The target is an XRE family transcriptional regulator from Sphingomonadales.

Target sequence: MDICKHFGANVRRIRRAKDMSQEELAHRADIHRTYLSALERSGGRNPTIRVVDRLARALEVTPGQLLDYSHQGTSVR

Starting antibody Fv, with each chain numbered sequentially: VH: EVQLQESGAELMKPGASVKISCKATGYTIIDYAMEWIKQRPGHSLEWIGEIILLLNKIYYNEKVKGKVTFTADASSNTAYMQLSSLTSEDSAVYYCARANEGIAYWGQGTTLTVSS VL: DIELTQSPATLSVTPGDSVSLSCRASQSVSFILHWYQQKSHESPRLLIKYTSQLASGIPSRFSGSGSGTDFTLSINSVETEDFGVYFCQQNESRPLTFGGGTKLDIK

Folding the sequences together gives this model.
């Protein structure tokens, strides 16, 4: 499984769950919206660790949560 | 179509507790944050908080600290808000709502009346 | 908490008039400001998202503008179905906050 594709899918899923448009997330992470769109759509970008950290901070998750291959969201606490 | 159906109106005495339900249809509550919003007669809307099941996160407005508890049951696709130690200031309409770039989907509202 | 101050509190107009409703934030909310309409005994209805984008199904006579701390909802040629209360709401930071509302009445 391609890690960049998995990362992009996690960013999109978490962003949508938090009610953010791509424009809002790009603004909060201080990256270009077109770059974010490319990261999410196909995993066609290999982001730097610093970009991963900025997205994690903007989404209020850890970098590890953005890289996690495990299925999320069905456990109730 | 996305729908949020809340439990019916409640008449409660001071000091009691109440649990308001919000059943979602047309989507899975795990996938989107659920907002809870209060509206007293003659007042504006007040955000109570949100639950984000995907992330196992709950955020409460500090103004309701210790008064409110959010829970959810994924198998019934239903969210809940419990209010404790009720006072007359808790008399209001309570909405559950789903955010989707702004708060696009609202429950019909649950009227809570607290009177002695 | 970010306070949103709406003015005027009440605006009385005749159908066909054009109006502007103001929302001012106590600190910058960037573009992350939404507008809602609420009619008597109904849930709020999303009108404008992210300052200027029309929500699904909203007529083009509604428009939004502004940035930072000063925002405007405009209604071009008010129709009878537009009477009600209008709220702005910010989601730049928690807690989410709403303005006090502007009531649009028939003159």

Every structure and outcome here is computed, not measured in an assay.

The first candidate changes heavy leucine 53 to methionine, at a CDR-H2 position with no stable contact with the target. The variant shows unchanged predicted binding. Methionine finds no lasting partner either, and the starting design remains the baseline.

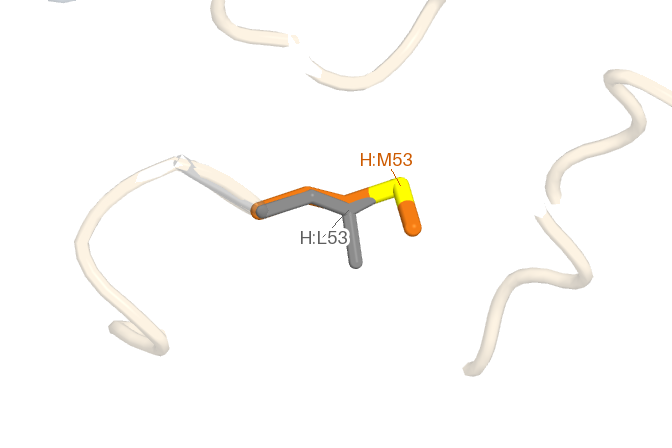
Heavy leucine 53 to methionine, with the old side chain gray and the new one orange; target residues, blue in close-ups, are too distant to appear here. The close-ups each come from a single predicted structure, whose polar contacts are dashed; a bond that most other predictions lack is treated as absent in the text.

The next candidate changes light tyrosine 50 to valine in CDR-L2. The tyrosine lies against target Ser21 and Glu24, hydrogen bonding to the serine backbone and to the glutamate. This variant is predicted to engage the target far less strongly than the baseline and is discarded. It cannot be placed reliably on the target, plausibly because valine has neither the ring's reach nor its hydroxyl.

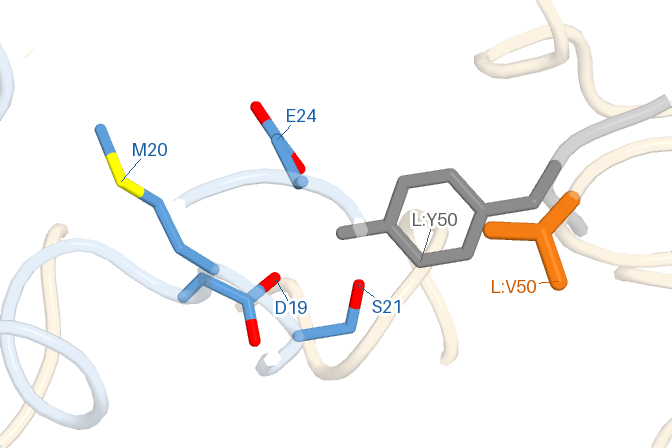
Light tyrosine 50 to valine, with target Asp19, Met20, Ser21 and Glu24.

In CDR-H3, changing heavy alanine 99 to valine enlarges a residue resting against target Asp19. One would expect this candidate to bind about as tightly as the baseline. Valine only grazes Asp19, so the added bulk apparently offers nothing, and alanine stays.

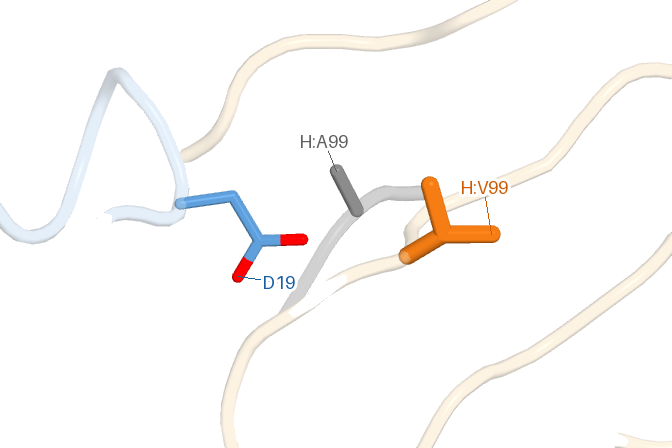
Heavy alanine 99 to valine, beside target Asp19.

The replacement of heavy asparagine 56 with serine alters a CDR-H2 residue that has no persistent target partner. Modelling suggests essentially unchanged binding. Serine is similarly unengaged, and the baseline stands.

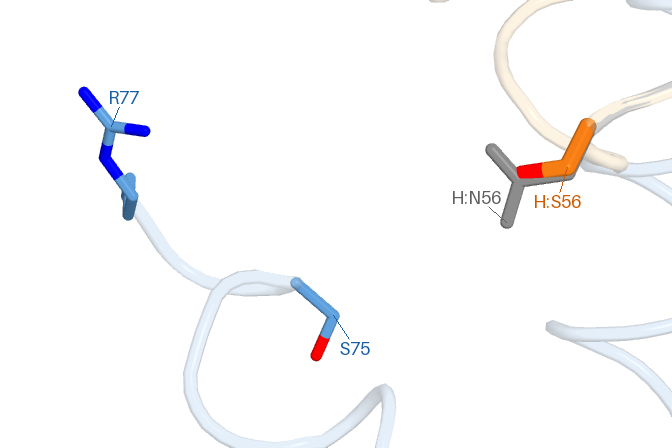
Heavy asparagine 56 to serine, with target Ser75 and Arg77.

In CDR-L1, a candidate changes light isoleucine 32 to arginine, where the isoleucine sits against target Glu24. It shows greatly reduced predicted binding and is dropped. No dependable bound arrangement emerges. Although arginine could in principle pair with the glutamate, it may be too long and polar for a space that suits a compact hydrophobic group.

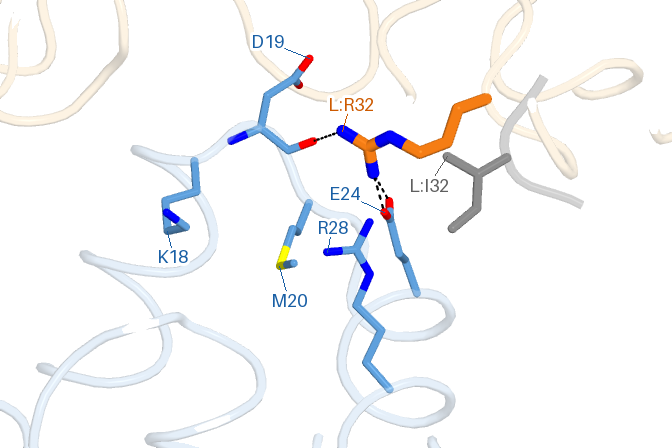
Light isoleucine 32 to arginine, with target Lys18, Asp19, Met20, Glu24 and Arg28.

Changing heavy glutamate 101 to lysine reverses a charge in CDR-H3. The glutamate touches target Ser21 and hydrogen bonds through its backbone to target Asp19. The variant is predicted to engage the target more strongly and becomes the baseline. Lysine keeps these contacts, while light Ser30 gains packing against target His27. A positive charge near Asp19 may help in this design, but the unchanged local contacts leave the cause uncertain.

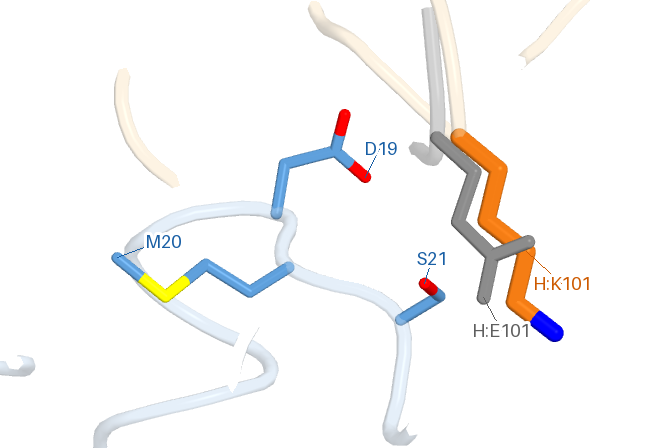
Heavy glutamate 101 to lysine, with target Asp19, Met20 and Ser21.

The next candidate combines light phenylalanine 31 to tyrosine with light tyrosine 50 to leucine. The CDR-L1 phenylalanine lies across target Glu23, Glu24 and His27, while the original tyrosine meets target Ser21 and Glu24. One would expect this variant to bind far more weakly than the baseline, and neither replacement is kept. Its position on the target is unresolved. The effects cannot be separated, although the earlier valine result suggests that losing light Tyr50 could be enough.

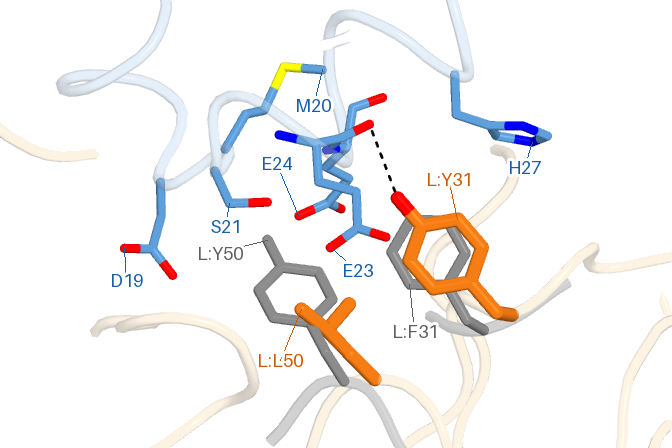
Light phenylalanine 31 to tyrosine and tyrosine 50 to leucine, with target residues including Ser21, Glu23, Glu24 and His27.

In CDR-L3, light asparagine 91 to lysine alters a residue whose backbone hydrogen bonds to target Arg28. The calculations suggest about the same binding, so the baseline retains asparagine. Lysine preserves that bond, adds hydrogen bonds to the backbones of target Lys18 and Asp19, and forms a salt bridge with Asp19. The cost of taking its charge out of water may offset these additions.

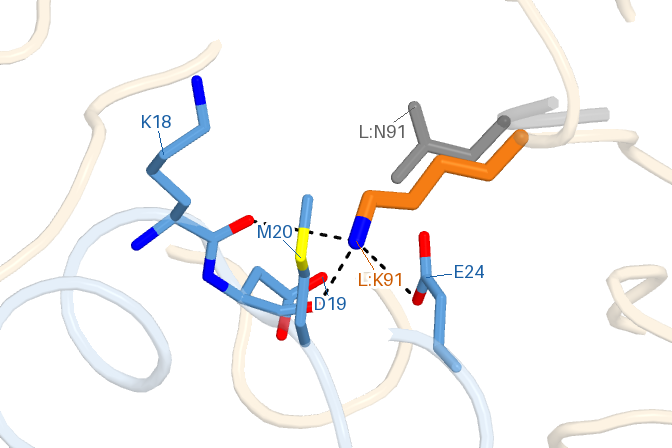
Light asparagine 91 to lysine, with target Lys18, Asp19, Met20 and Glu24.

Another candidate pairs heavy alanine 99 to glycine with light glutamine 53 to histidine. The alanine contacts target Asp19, whereas the CDR-L2 glutamine has no regular partner on the target. The variant shows improved predicted binding, and both replacements enter the baseline. Glycine scarcely reaches Asp19 and histidine makes no sustained contact, so the contacts do not explain the gain, and neither replacement can be credited alone.

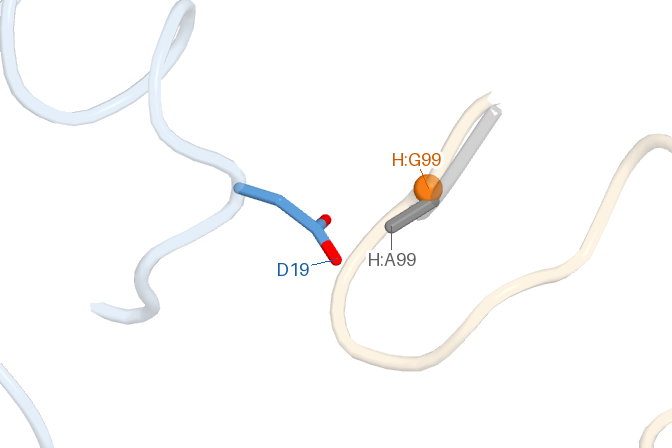
Heavy alanine 99 to glycine, beside target Asp19.

Changing heavy isoleucine 52 to glutamate puts a charge where CDR-H2 just brushes target Lys18. This candidate is predicted to engage the target less strongly than the baseline and is set aside. Glutamate lies against Lys18 and forms a salt bridge with it, but also approaches the like charge of target Glu60. Meanwhile, heavy Leu55 loses its packing against Lys18, and light Ser30 its hydrogen bond to target His27. Repulsion and these losses probably outweigh the new ion pair.

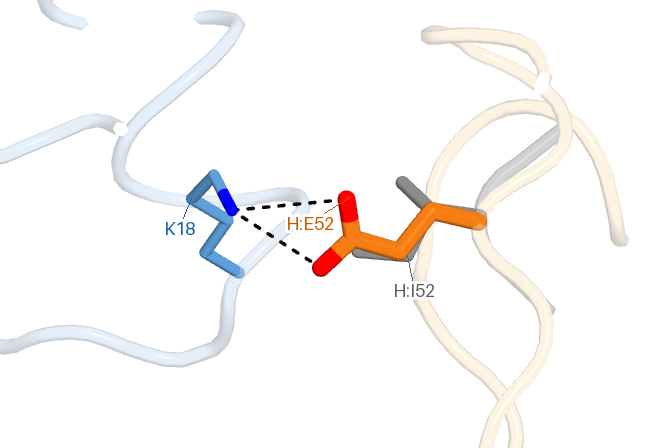
Heavy isoleucine 52 to glutamate, beside target Lys18.

In CDR-H1, heavy isoleucine 30 to phenylalanine enlarges a residue with no consistent target contact. One would expect weaker binding than for the baseline, so isoleucine stays. Phenylalanine gains no stable partner, while heavy Leu54 loses its packing against target Ala17, as does heavy Leu55 against target Lys18. The larger ring may disturb the neighbouring CDR-H2 loop.

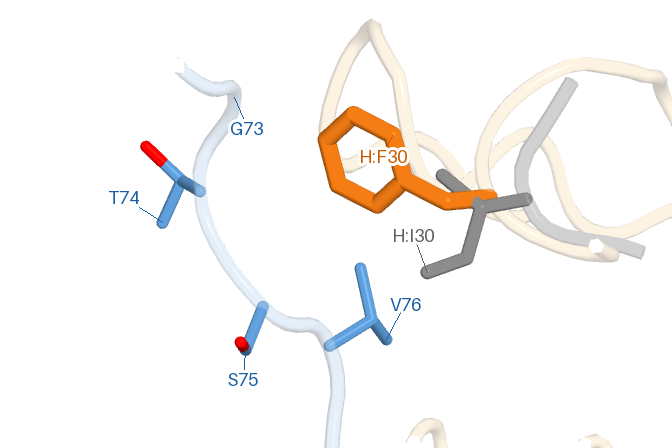
Heavy isoleucine 30 to phenylalanine, with target Gly73, Thr74, Ser75 and Val76.

The next candidate changes heavy isoleucine 52 to lysine, again at the glancing contact with target Lys18. Modelling suggests much poorer binding, and the baseline is retained. There is no trustworthy complex to inspect, but repulsion from Lys18 is plausible. Together with the glutamate result, this suggests that the position prefers an uncharged side chain.

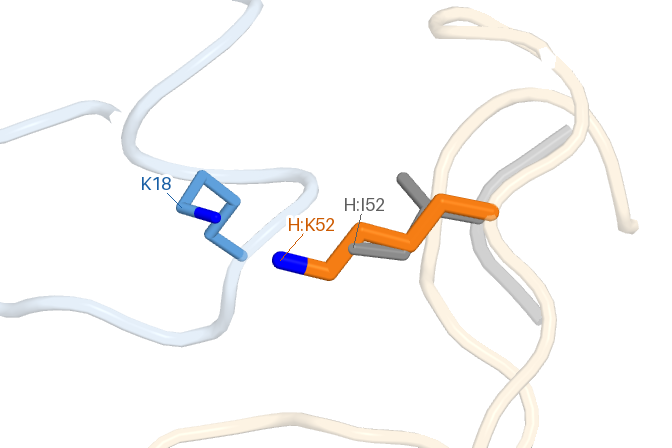
Heavy isoleucine 52 to lysine, laid onto the earlier design's pose beside target Lys18.

The change of light asparagine 91 to lysine returns, now in a baseline carrying heavy Gly99 and light His53. The asparagine backbone still hydrogen bonds to target Arg28. This candidate shows improved predicted binding and becomes the baseline. Lysine again keeps that bond and reaches the backbones of target Lys18 and Asp19, but its salt bridge is now with target Glu24. The intervening replacements may allow a more favorable placement of its charge, which would explain why the same replacement fares differently.

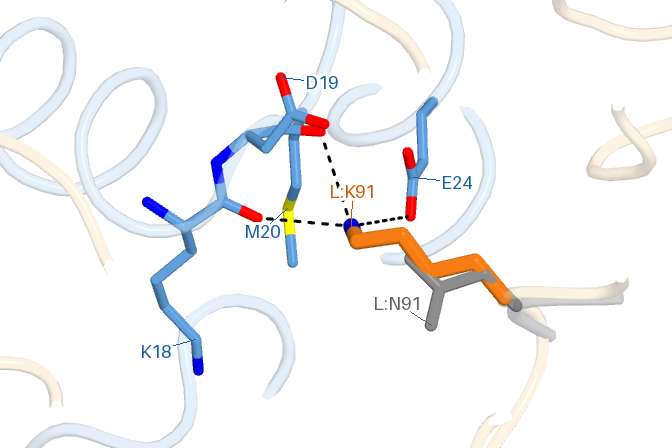
Light asparagine 91 to lysine, among target Lys18, Asp19, Met20 and Glu24.

At the adjacent position, light glutamate 92 to glycine removes the side chain from another residue that hydrogen bonds to target Arg28. The variant is predicted to engage the target about as strongly as the baseline and is not adopted. The bond comes from the binder's backbone and survives, which likely makes the side chain dispensable.

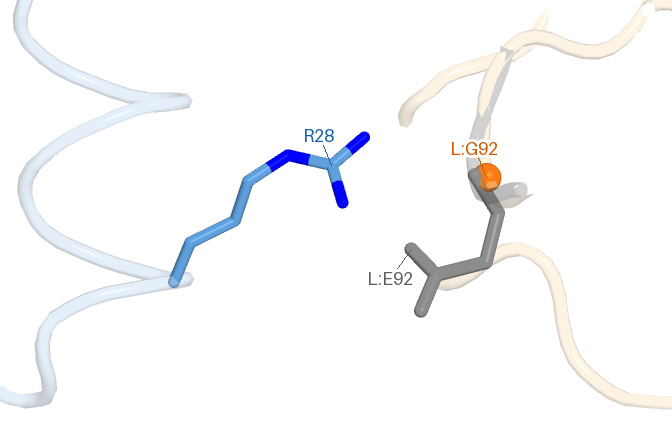
Light glutamate 92 to glycine, beside target Arg28.

Changing heavy lysine 101 to glutamate restores the starting residue where lysine touches target Ser21 and bonds through its backbone to target Asp19. One would expect about equally tight binding, and lysine stays. Glutamate makes the same contacts, so the earlier advantage of lysine appears to depend on the surrounding sequence.

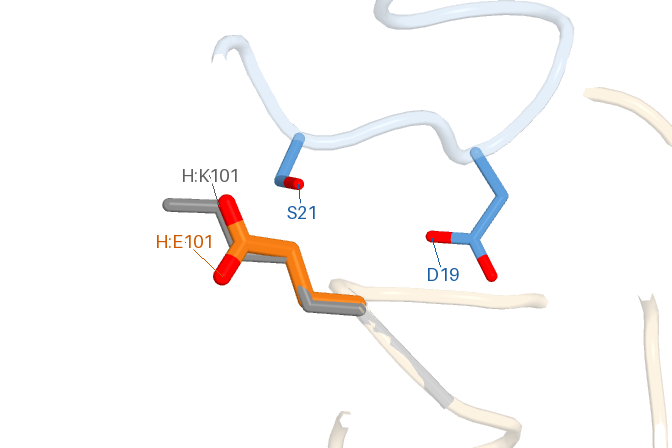
Heavy lysine 101 to glutamate, with target Asp19 and Ser21.

The best design carries heavy alanine 99 to glycine, heavy glutamate 101 to lysine, light glutamine 53 to histidine and light asparagine 91 to lysine. It is predicted to bind far better than the starting design, through a confidently modelled interface.

Final sequence: VH: EVQLQESGAELMKPGASVKISCKATGYTIIDYAMEWIKQRPGHSLEWIGEIILLLNKIYYNEKVKGKVTFTADASSNTAYMQLSSLTSEDSAVYYCARGNKGIAYWGQGTTLTVSS VL: DIELTQSPATLSVTPGDSVSLSCRASQSVSFILHWYQQKSHESPRLLIKYTSHLASGIPSRFSGSGSGTDFTLSINSVETEDFGVYFCQQKESRPLTFGGGTKLDIK

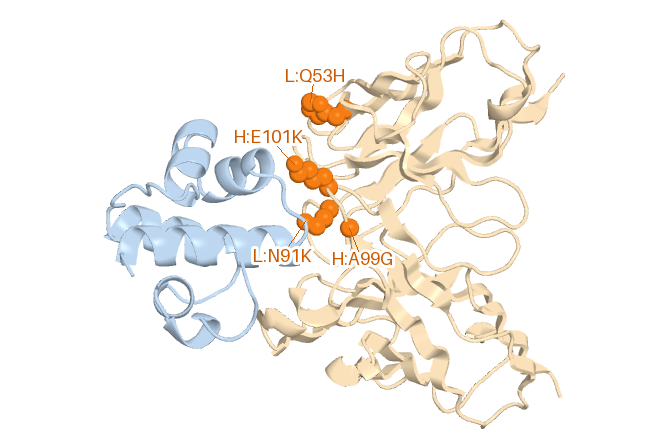
The final complex, with the target pale blue, the binder pale orange and side chains that differ from the start as orange spheres.

Overall, the predictions favor hydrophobic side chains at heavy Leu54 and Leu55, covering target Arg13, Ile14, Ala17, Lys18 and Val61, with heavy Lys57 and light Arg94 engaging target Glu60. Around target Glu24 they favor an aromatic ring at light 31, compact isoleucine at light 32, tyrosine at light 50 and, alongside heavy Gly99 and light His53, lysine at light 91. Backbone hydrogen bonds tie heavy Ala33 to target Ala17, heavy 100 to 102 to target Asp19, and light 91 and 92 to target Arg28, with some freedom of side chain at heavy 101 and light 92. The predictions argue against removing light Tyr50, placing arginine at light 32, adding either charge at heavy 52, or introducing a bulky ring at heavy 30.